The target was a putative glyoxalase/bleomycin resistance protein from Aliivibrio, or possibly one domain of it: MTQFEHANLTVPNIDAAIAFLLNAAPDFRIKADQNPEGKQRWVHIGNNTCYFALQEPHDSLTSIDNRKPYQNIAINHIGMIVENLDSIQNKLLSLGYEQNGDITQEKYGRRIYFYDKAHFEWELVEYNSEKEEERYYYE

The starting design was a 77-residue minibinder: QLSRRYLEARRESGGRPGVVVFGPSGLAVFASEEEAELLARYFREQAETAEDPRTARRYRRAYRNAAREIRRFRRQQ

In silico complex, binder last:
Amino acid sequence: MTQFEHANLTVPNIDAAIAFLLNAAPDFRIKADQNPEGKQRWVHIGNNTCYFALQEPHDSLTSIDNRKPYQNIAINHIGMIVENLDSIQNKLLSLGYEQNGDITQEKYGRRIYFYDKAHFEWELVEYNSEKEEERYYYE
Amino acid sequence: QLSRRYLEARRESGGRPGVVVFGPSGLAVFASEEEAELLARYFREQAETAEDPRTARRYRRAYRNAAREIRRFRRQQ
């Protein structure tokens, strides 16, 4: 069966992403972290089935301030399914993370967006159903 | 060098209490004490398990810097 195995992301700060993901996704672990001489650092972080390949911009002039979701041709969001959204939200808020907007309530789930400490945005999704026809129901 | 990267991280924090953490690539992020502890432990583990001596040195330095910044933060509380 076809599955998403990884996404390769350029983030403004790998360590900010690591700190966020380890708090937001309890089953994530660092799979690899390499910092070869004369090359850019890269990190793989995920669980047994999927991971993010994290890199920082190769061009030092690139800034998160230049990223404009829904306006640039790019990936706008990446959603991660989590099991207890209220608990994770409370934890992230207590650690000083900035939530972007309110929780989005849908019939079979909820979605929430957080910035990490370098202002990269992450999406967390909680479903209250295991049925495919309910998880992907859009009125 | 350090002062510029440090000042940028502090400006991004909006003046909130916290710790500036420099990673092995030299980039800074402003973090809570708990996050800085998490990153410091992670850097120490990477330094201990790295096969390449240069990689180990980079993570050891990142660990030492994070540990120093955590101690500085605690003294100011």
């Amino acid at each position: 069966m076809t599955q998403f195995e990884h996404a390769n992301l350029t983030v403004p700060n790998i360590d900010a992403a690591i700190a966020f993901l380890l708090n937001a996704a309890p089953d994530f672990r660092i799979k690899a972290d390499q910092n070869p001489e004369g090359k850019q650092r890269w990190v793989h972080i995920g669980n047994n089935t999927c991971y993010f390949a994290l890199q920082e911009p190769h061009d030092s002039l690139t800034s998160i301030d230049n990223r404009k979701p829904y306006q640039n041709i790019a990936i706008n969001h990446i959603g991660m399914i989590v099991e207890n959204l209220d608990s994770i939200q409370n934890k992230l808020l207590s650690l000083g993370y900035e939530q972007n907007g309110d929780i989005t309530q849908e019939k079979y789930g909820r979605r929430i967006y957080f910035y990490d400490k370098a202002h990269f945005e992450w999406e967390l999704v909680e479903y209250n159903s295991e049925k495919e026809e309910e998880r992907y129901y859009y009125e | 060098q350090l002062s510029r990267r440090y000042l940028e991280a502090r400006r991004e924090s909006g003046g909130r209490p916290g710790v500036v953490v420099f990673g092995p690539s030299g980039l800074a992020v402003f973090a809570s004490e708990e996050e800085a502890e998490l990153l410091a432990r992670y850097f120490r583990e990477q330094a201990e398990t790295a096969e390449d001596p240069r990689t180990a040195r980079r993570y050891r330095r990142a660990y030492r810097n994070a540990a120093r910044e955590i101690r500085r933060f605690r003294r100011q509380q």

The site was a patchwork of helix, strand and loop. The binder's second strand lay against the target's N13, A16, E56 and K117. Its second helix ran from the target's L95 and Y97 across to D15, I30 and D33, and its third helix reached the target loop carrying N35 and E37. All structures and binding effects here were computed rather than measured, and they may be mistaken.

The starting design served as the current lead, and the first variant was L27F+E35K+R54Y+R58K. The binder's L27, E35, R54 and R58 had touched the target's E56, Y97 and K117, E37, and N35, respectively. The set was predicted to be harmful, and no reliable binding pose emerged. It removed salt bridges to the target's K117 and E37 and put a positive charge near K117, any of which could have contributed.

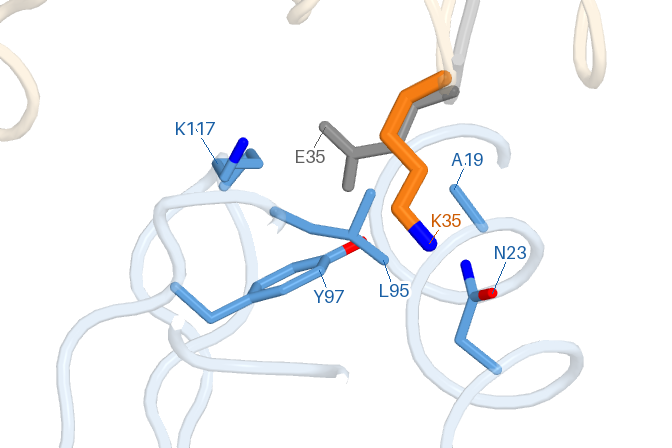
E35K overlaid on the earlier pose near the target's Y97 and K117, with the old side chain gray, the new one orange and target residues blue. In every panel, a dashed line is a polar contact in that particular model; the text counts only contacts that most of the models share.

L27V shortened the strand leucine that rested against the target's E56. This alone was predicted to be harmful, leaving the binder's placement uncertain. Valine is just one carbon smaller, but it branches closer to the backbone and may have lacked the reach to pack there.

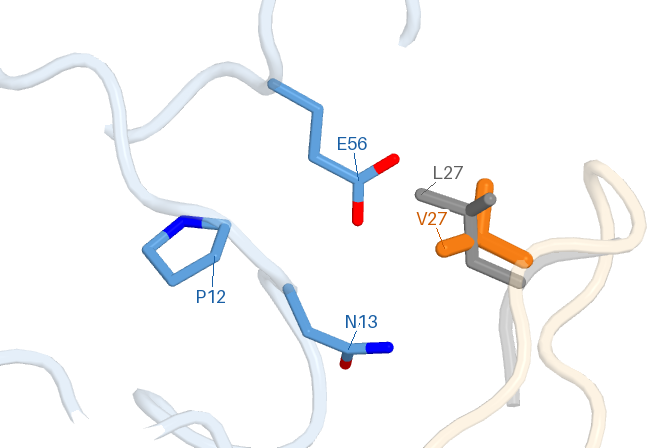
L27V beside the target's P12, N13 and E56.

Two residues along, V29S replaced a valine that sat against the target's N13, A16 and K117. The prediction was that it would be very harmful, and the complex had no dependable pose. A small, polar serine probably left the target's alanine and the hydrocarbon stem of its lysine poorly covered.

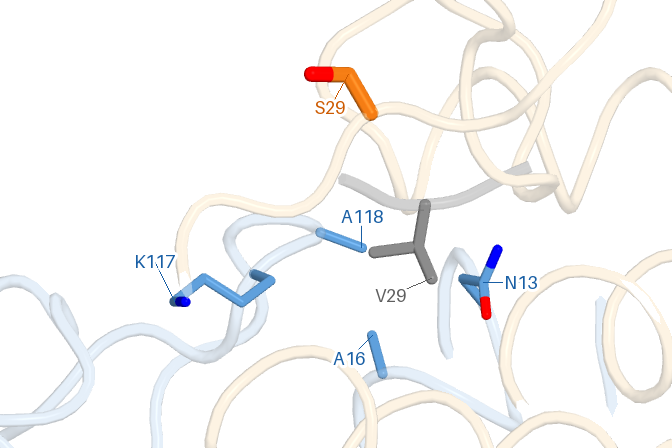
V29S overlaid on the earlier pose, with the target's N13, A16, K117 and A118.

Next came L27E+A28Y+E34K+Q46K. Besides L27's contact with the target's E56, this involved A28's backbone hydrogen bond to target N13, E34's packing on target L95 and Q46's faint touch on target D33. The combination was predicted to be harmful and could not be placed with confidence. A glutamate facing the target's E56 invites repulsion, though the other substitutions may have shared the blame.

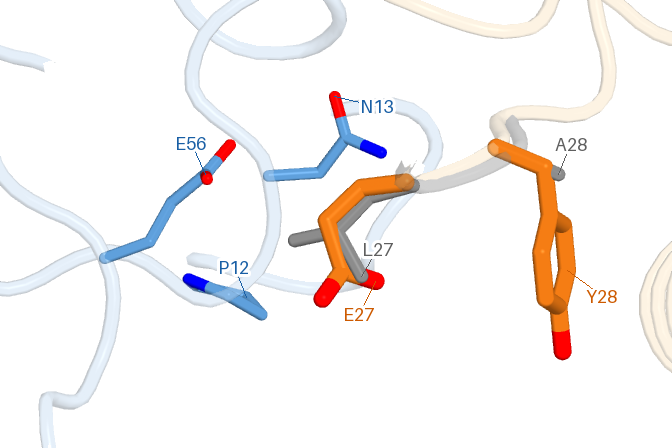
L27E and A28Y overlaid on the earlier pose, near the target's P12, N13 and E56.

In S32P+E34R+L38V+R58K, the outgoing S32 had only grazed the target, while E34, L38 and R58 met the target's L95, L22 and N35, respectively. These substitutions were also predicted to be harmful, with no clear pose. Proline could have strained the binder's loop, or valine, a poor helix former, could have weakened the second helix.

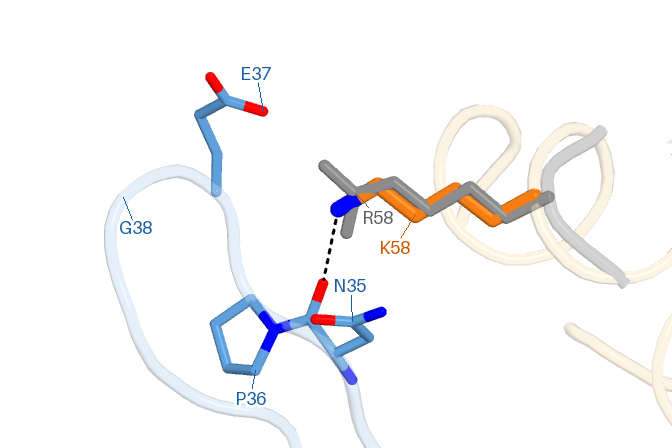
R58K beside the target's N35, P36, E37 and G38.

L27F+F43L swapped two hydrophobic side chains, one against the target's E56 and one against its D15. The exchange was predicted to be very harmful, and no convincing complex formed. Shape seemed to matter as well as hydrophobicity, although the two effects could not be separated.

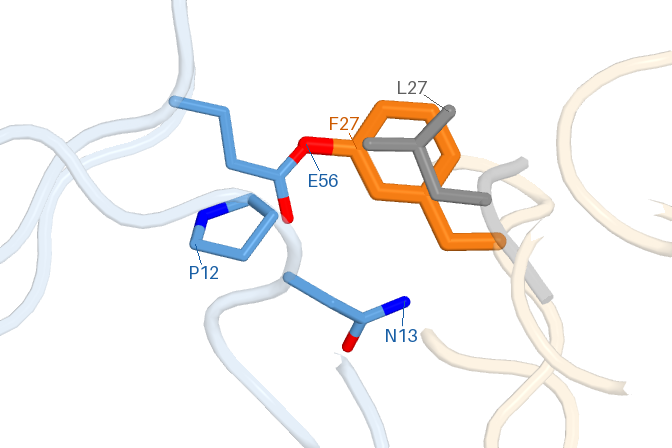
L27F beside the target's P12, N13 and E56.

P24S+V29D+E35Y+Y42K spanned the interface. P24 had met the target's N35 and R41, V29 the patch around target A16, E35 the target's Y97 and K117, and Y42 the target's I30 and D33. Together they were predicted to be very harmful, leaving no trustworthy pose. Aspartate at 29 plausibly repeated serine's problem, while the variant also gave up a salt bridge and an aromatic ring.

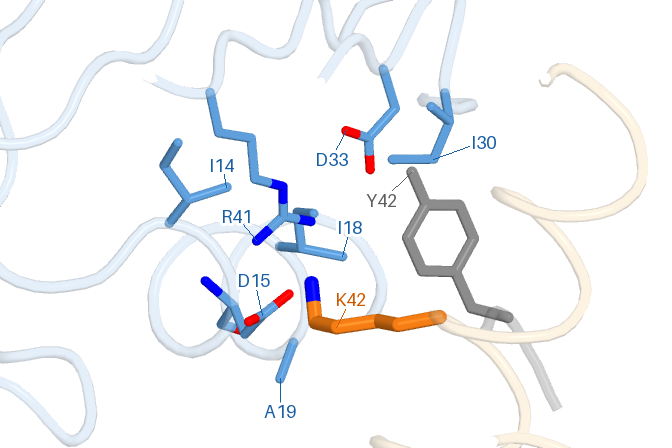
Y42K overlaid on the earlier pose, with target residues including I18, I30, D33 and R41.

S25I+E35V made two polar residues hydrophobic. S25 had hydrogen-bonded to the target's E56, and E35 had engaged both the hydroxyl of target Y97 and the charge of target K117. The pair was predicted to be harmful, and the binding mode was unresolved. Neither new side chain can make such bonds, which may explain the loss.

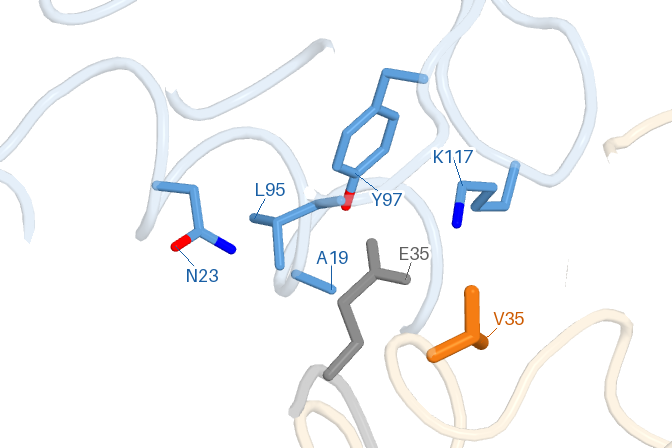
E35V overlaid on the earlier pose, with the target's A19, N23, L95, Y97 and K117.

V29F+F30G changed neighbors on the second strand, where V29 packed against the target's N13, A16 and K117 and F30 merely brushed K117. This variant was predicted to be very helpful and became the current lead. F29 kept all of valine's partners and added the target's D15, while G30 stayed marginal. The broad ring probably covered the patch more fully, though the glycine's share was unknown.

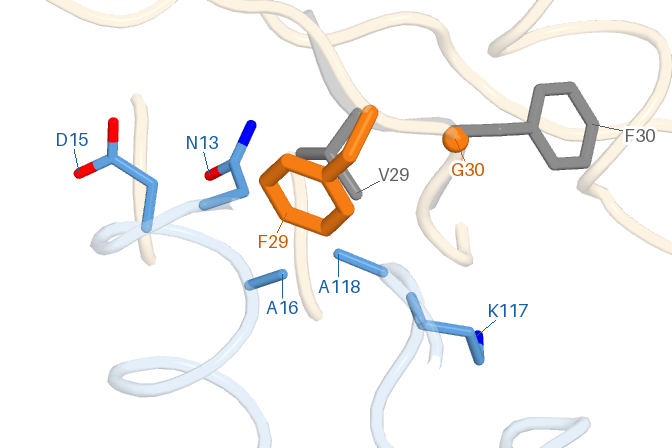
V29F and F30G with the target's N13, D15, A16, K117 and A118.

On that background came P24Q+E35D+R54F+R58H. P24 packed on the target's R41, E35 and R54 formed salt bridges with the target's K117 and E37, and R58 hydrogen-bonded to the backbone of target N35. The changes were predicted to be very harmful, and no firm pose remained. Aspartate and histidine may have been too short to preserve the original bonds, but no single cause stood out.

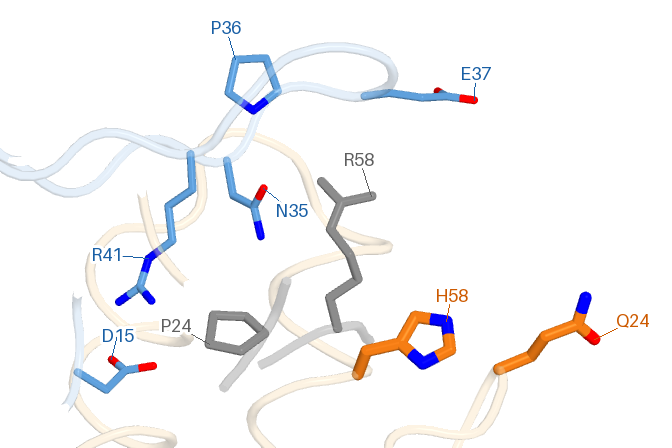
P24Q and R58H overlaid on the earlier pose, with the target's D15, N35, P36, E37 and R41.

F43Y added a hydroxyl to the ring that lay against the target's D15. It was predicted to be helpful and was carried into the current lead. Y43 kept the packing and gained a hydrogen bond to D15, although the binder's L39 lost its packing on that residue. A carboxylate is a good acceptor for a tyrosine hydroxyl, so the new bond was the likely benefit.

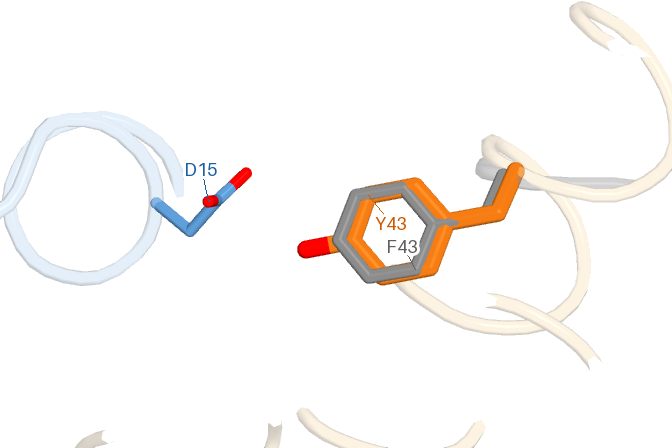
F43Y beside the target's D15.

F29V+E34A restored the valine in place of the ring spanning the target's N13, D15, A16 and K117, and trimmed the glutamate lying on target L95. Both together were predicted to be very harmful. V29 missed D15, A34 hardly reached L95, and the binder's E35 lost a hydrogen bond it had been making to target N23. The binder's L39 regained D15, apparently too little to offset the reduced packing.

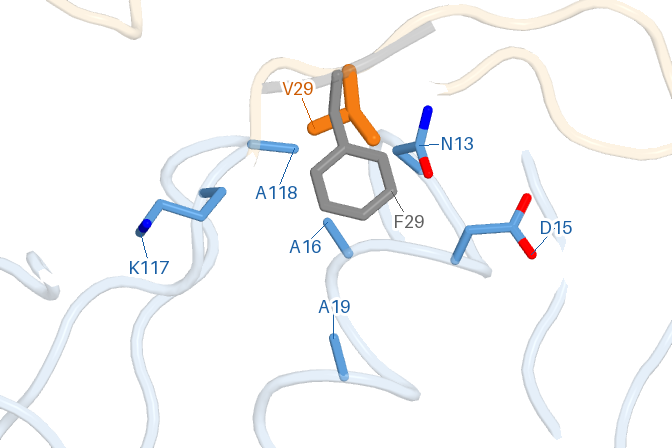
F29V with the target's N13, D15, A16, A19, K117 and A118.

E12L+G14K+G30F+A50S involved three positions with no steady target contact, plus G30, which skimmed the target's K117. The set was predicted to be helpful, and all four substitutions entered the current lead. L12, on the first helix, now packed against the target's I64, A118 and H119, and K14 formed a salt bridge with target E98. F30 remained peripheral and S50 made no lasting contact.

Nearby, the binder's R11 paired with target D65 and its R16 bonded to the backbone of target G96. The binder's E8 came close to the like-charged D65, and its R58 lost some packing on target N35. Recruiting the first helix and the following loop probably drove the gain, but no one substitution could claim it.

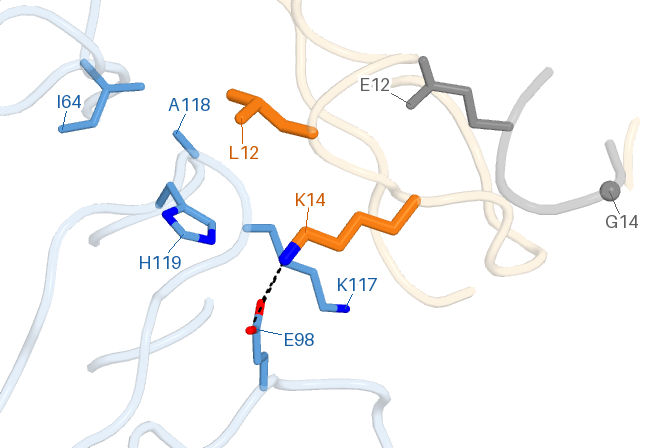
E12L and G14K with the target's I64, E98, K117, A118 and H119, the old binder overlaid on the new pose.

E8K+A31K reversed that charge beside the target's D65 and enlarged an alanine that lightly touched target K117. The result was predicted to be very harmful, with no credible pose. Charge alone would have favored K8, so K31 crowding the interface near another lysine was a reasonable suspect, though it was never tried separately.

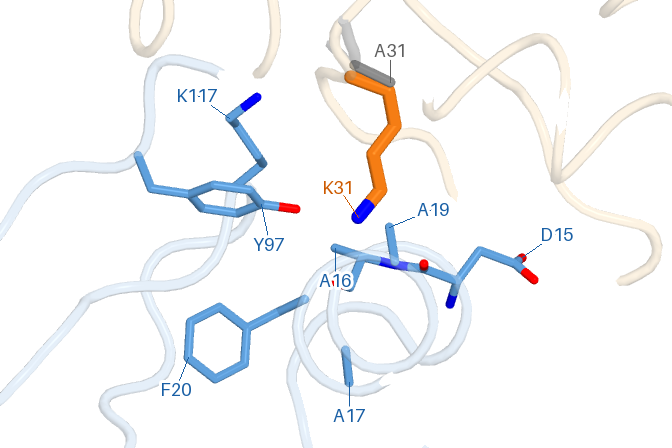
A31K overlaid on the earlier pose, with target residues including A16, A19, F20, Y97 and K117.

A9Y+F29V enlarged a first-helix residue with no steady target contact and shrank the ring over the target's N13, D15, A16 and K117. This pairing was predicted to be very harmful. Y9 found no partner, and V29 held only A16 and K117. The binder's R11 also lost target D65 and its L12 lost target I64, suggesting that thinner packing at the center came with a looser first helix.

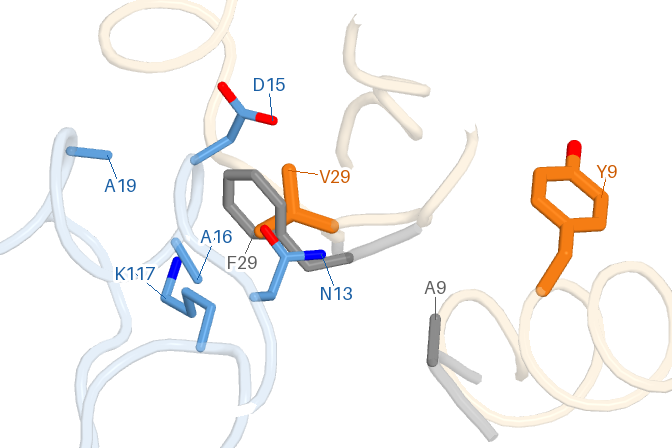
F29V and A9Y, shown with the target's N13, D15, A16, A19 and K117.

K14N+P24Y+L39N+Y42S replaced K14's salt bridge partner role at the target's E98, the proline on target R41, a leucine just grazing target D15 and I18, and the tyrosine on target I30 and D33. It was predicted to be very harmful and gave no settled pose. Losing both a charge pair and tyrosine's packing could account for that, as could a bulky residue in the proline's loop.

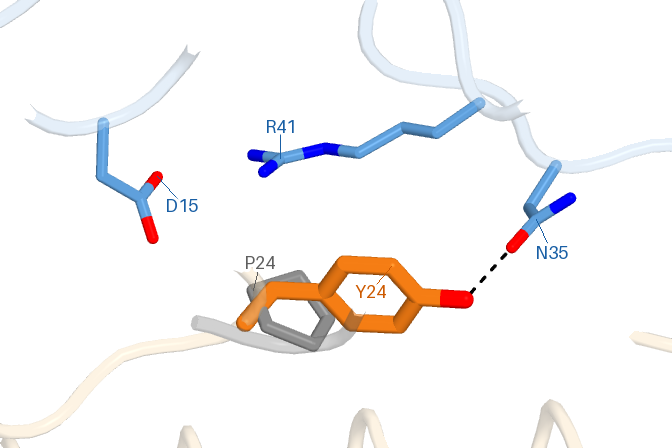
P24Y near the target's D15, N35 and R41.

G23S+F29V altered a glycine that scarcely met the target's D15, along with the phenylalanine covering the target's N13, D15, A16 and K117. Again the substitutions were predicted to be very harmful. S23 made only slight contacts, and V29 kept just N13 and A16. The binder's R11 lost target D65 and its L12 lost target H119. F29V was never tested alone, but three large setbacks with different companions pointed to the ring's importance.

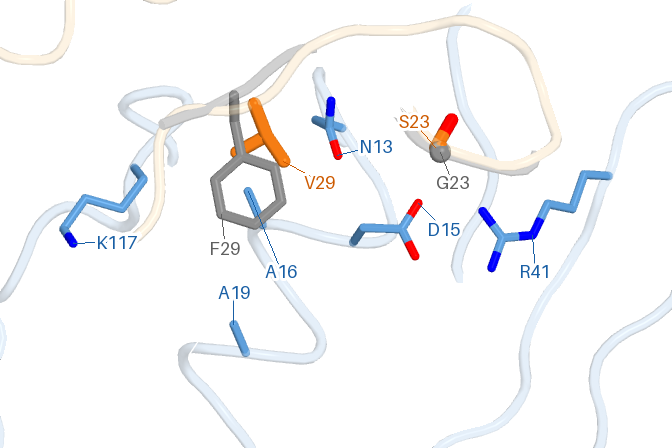
F29V and G23S with the target's N13, D15, A16, A19, R41 and K117.

The best design overall carried E12L+G14K+V29F+F43Y+A50S, with position 30 back at its original phenylalanine. It was predicted to bind far better than the start, with a confidently modelled interface: QLSRRYLEARRLSKGRPGVVVFGPSGLAFFASEEEAELLARYYREQAETSEDPRTARRYRRAYRNAAREIRRFRRQQ

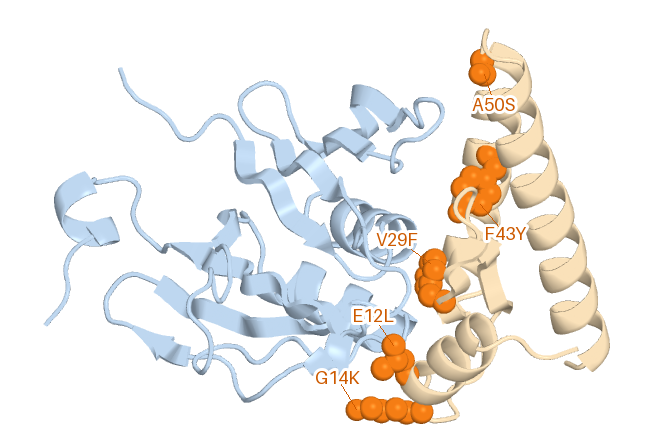
The final complex, with the target pale blue, the binder pale orange and side chains that differ from the start as orange spheres.

For this target, the predictions favored an aromatic ring at binder position 29 over the target's N13, D15, A16 and K117, and a tyrosine at 43 to both pack on and hydrogen-bond to target D15. At 27 they favored leucine against the target's E56. They also favored, as a group, a hydrophobic residue at 12 for the target's I64, A118 and H119, with positive side chains at 11 and 14 facing the target's D65 and E98.

The modelled interface further relied on the binder's E35 for the target's N23, Y97 and K117, its Y42 and Y59 around target D33, its S25 at target E56 and its R58 at target N35, though none of these was tested alone. The predictions argued against small or polar residues at 29 and against shortening L27. More tentatively, they argued against adding positive charge near the target's K117 or trading established hydrogen bonds and salt bridges for hydrophobic side chains.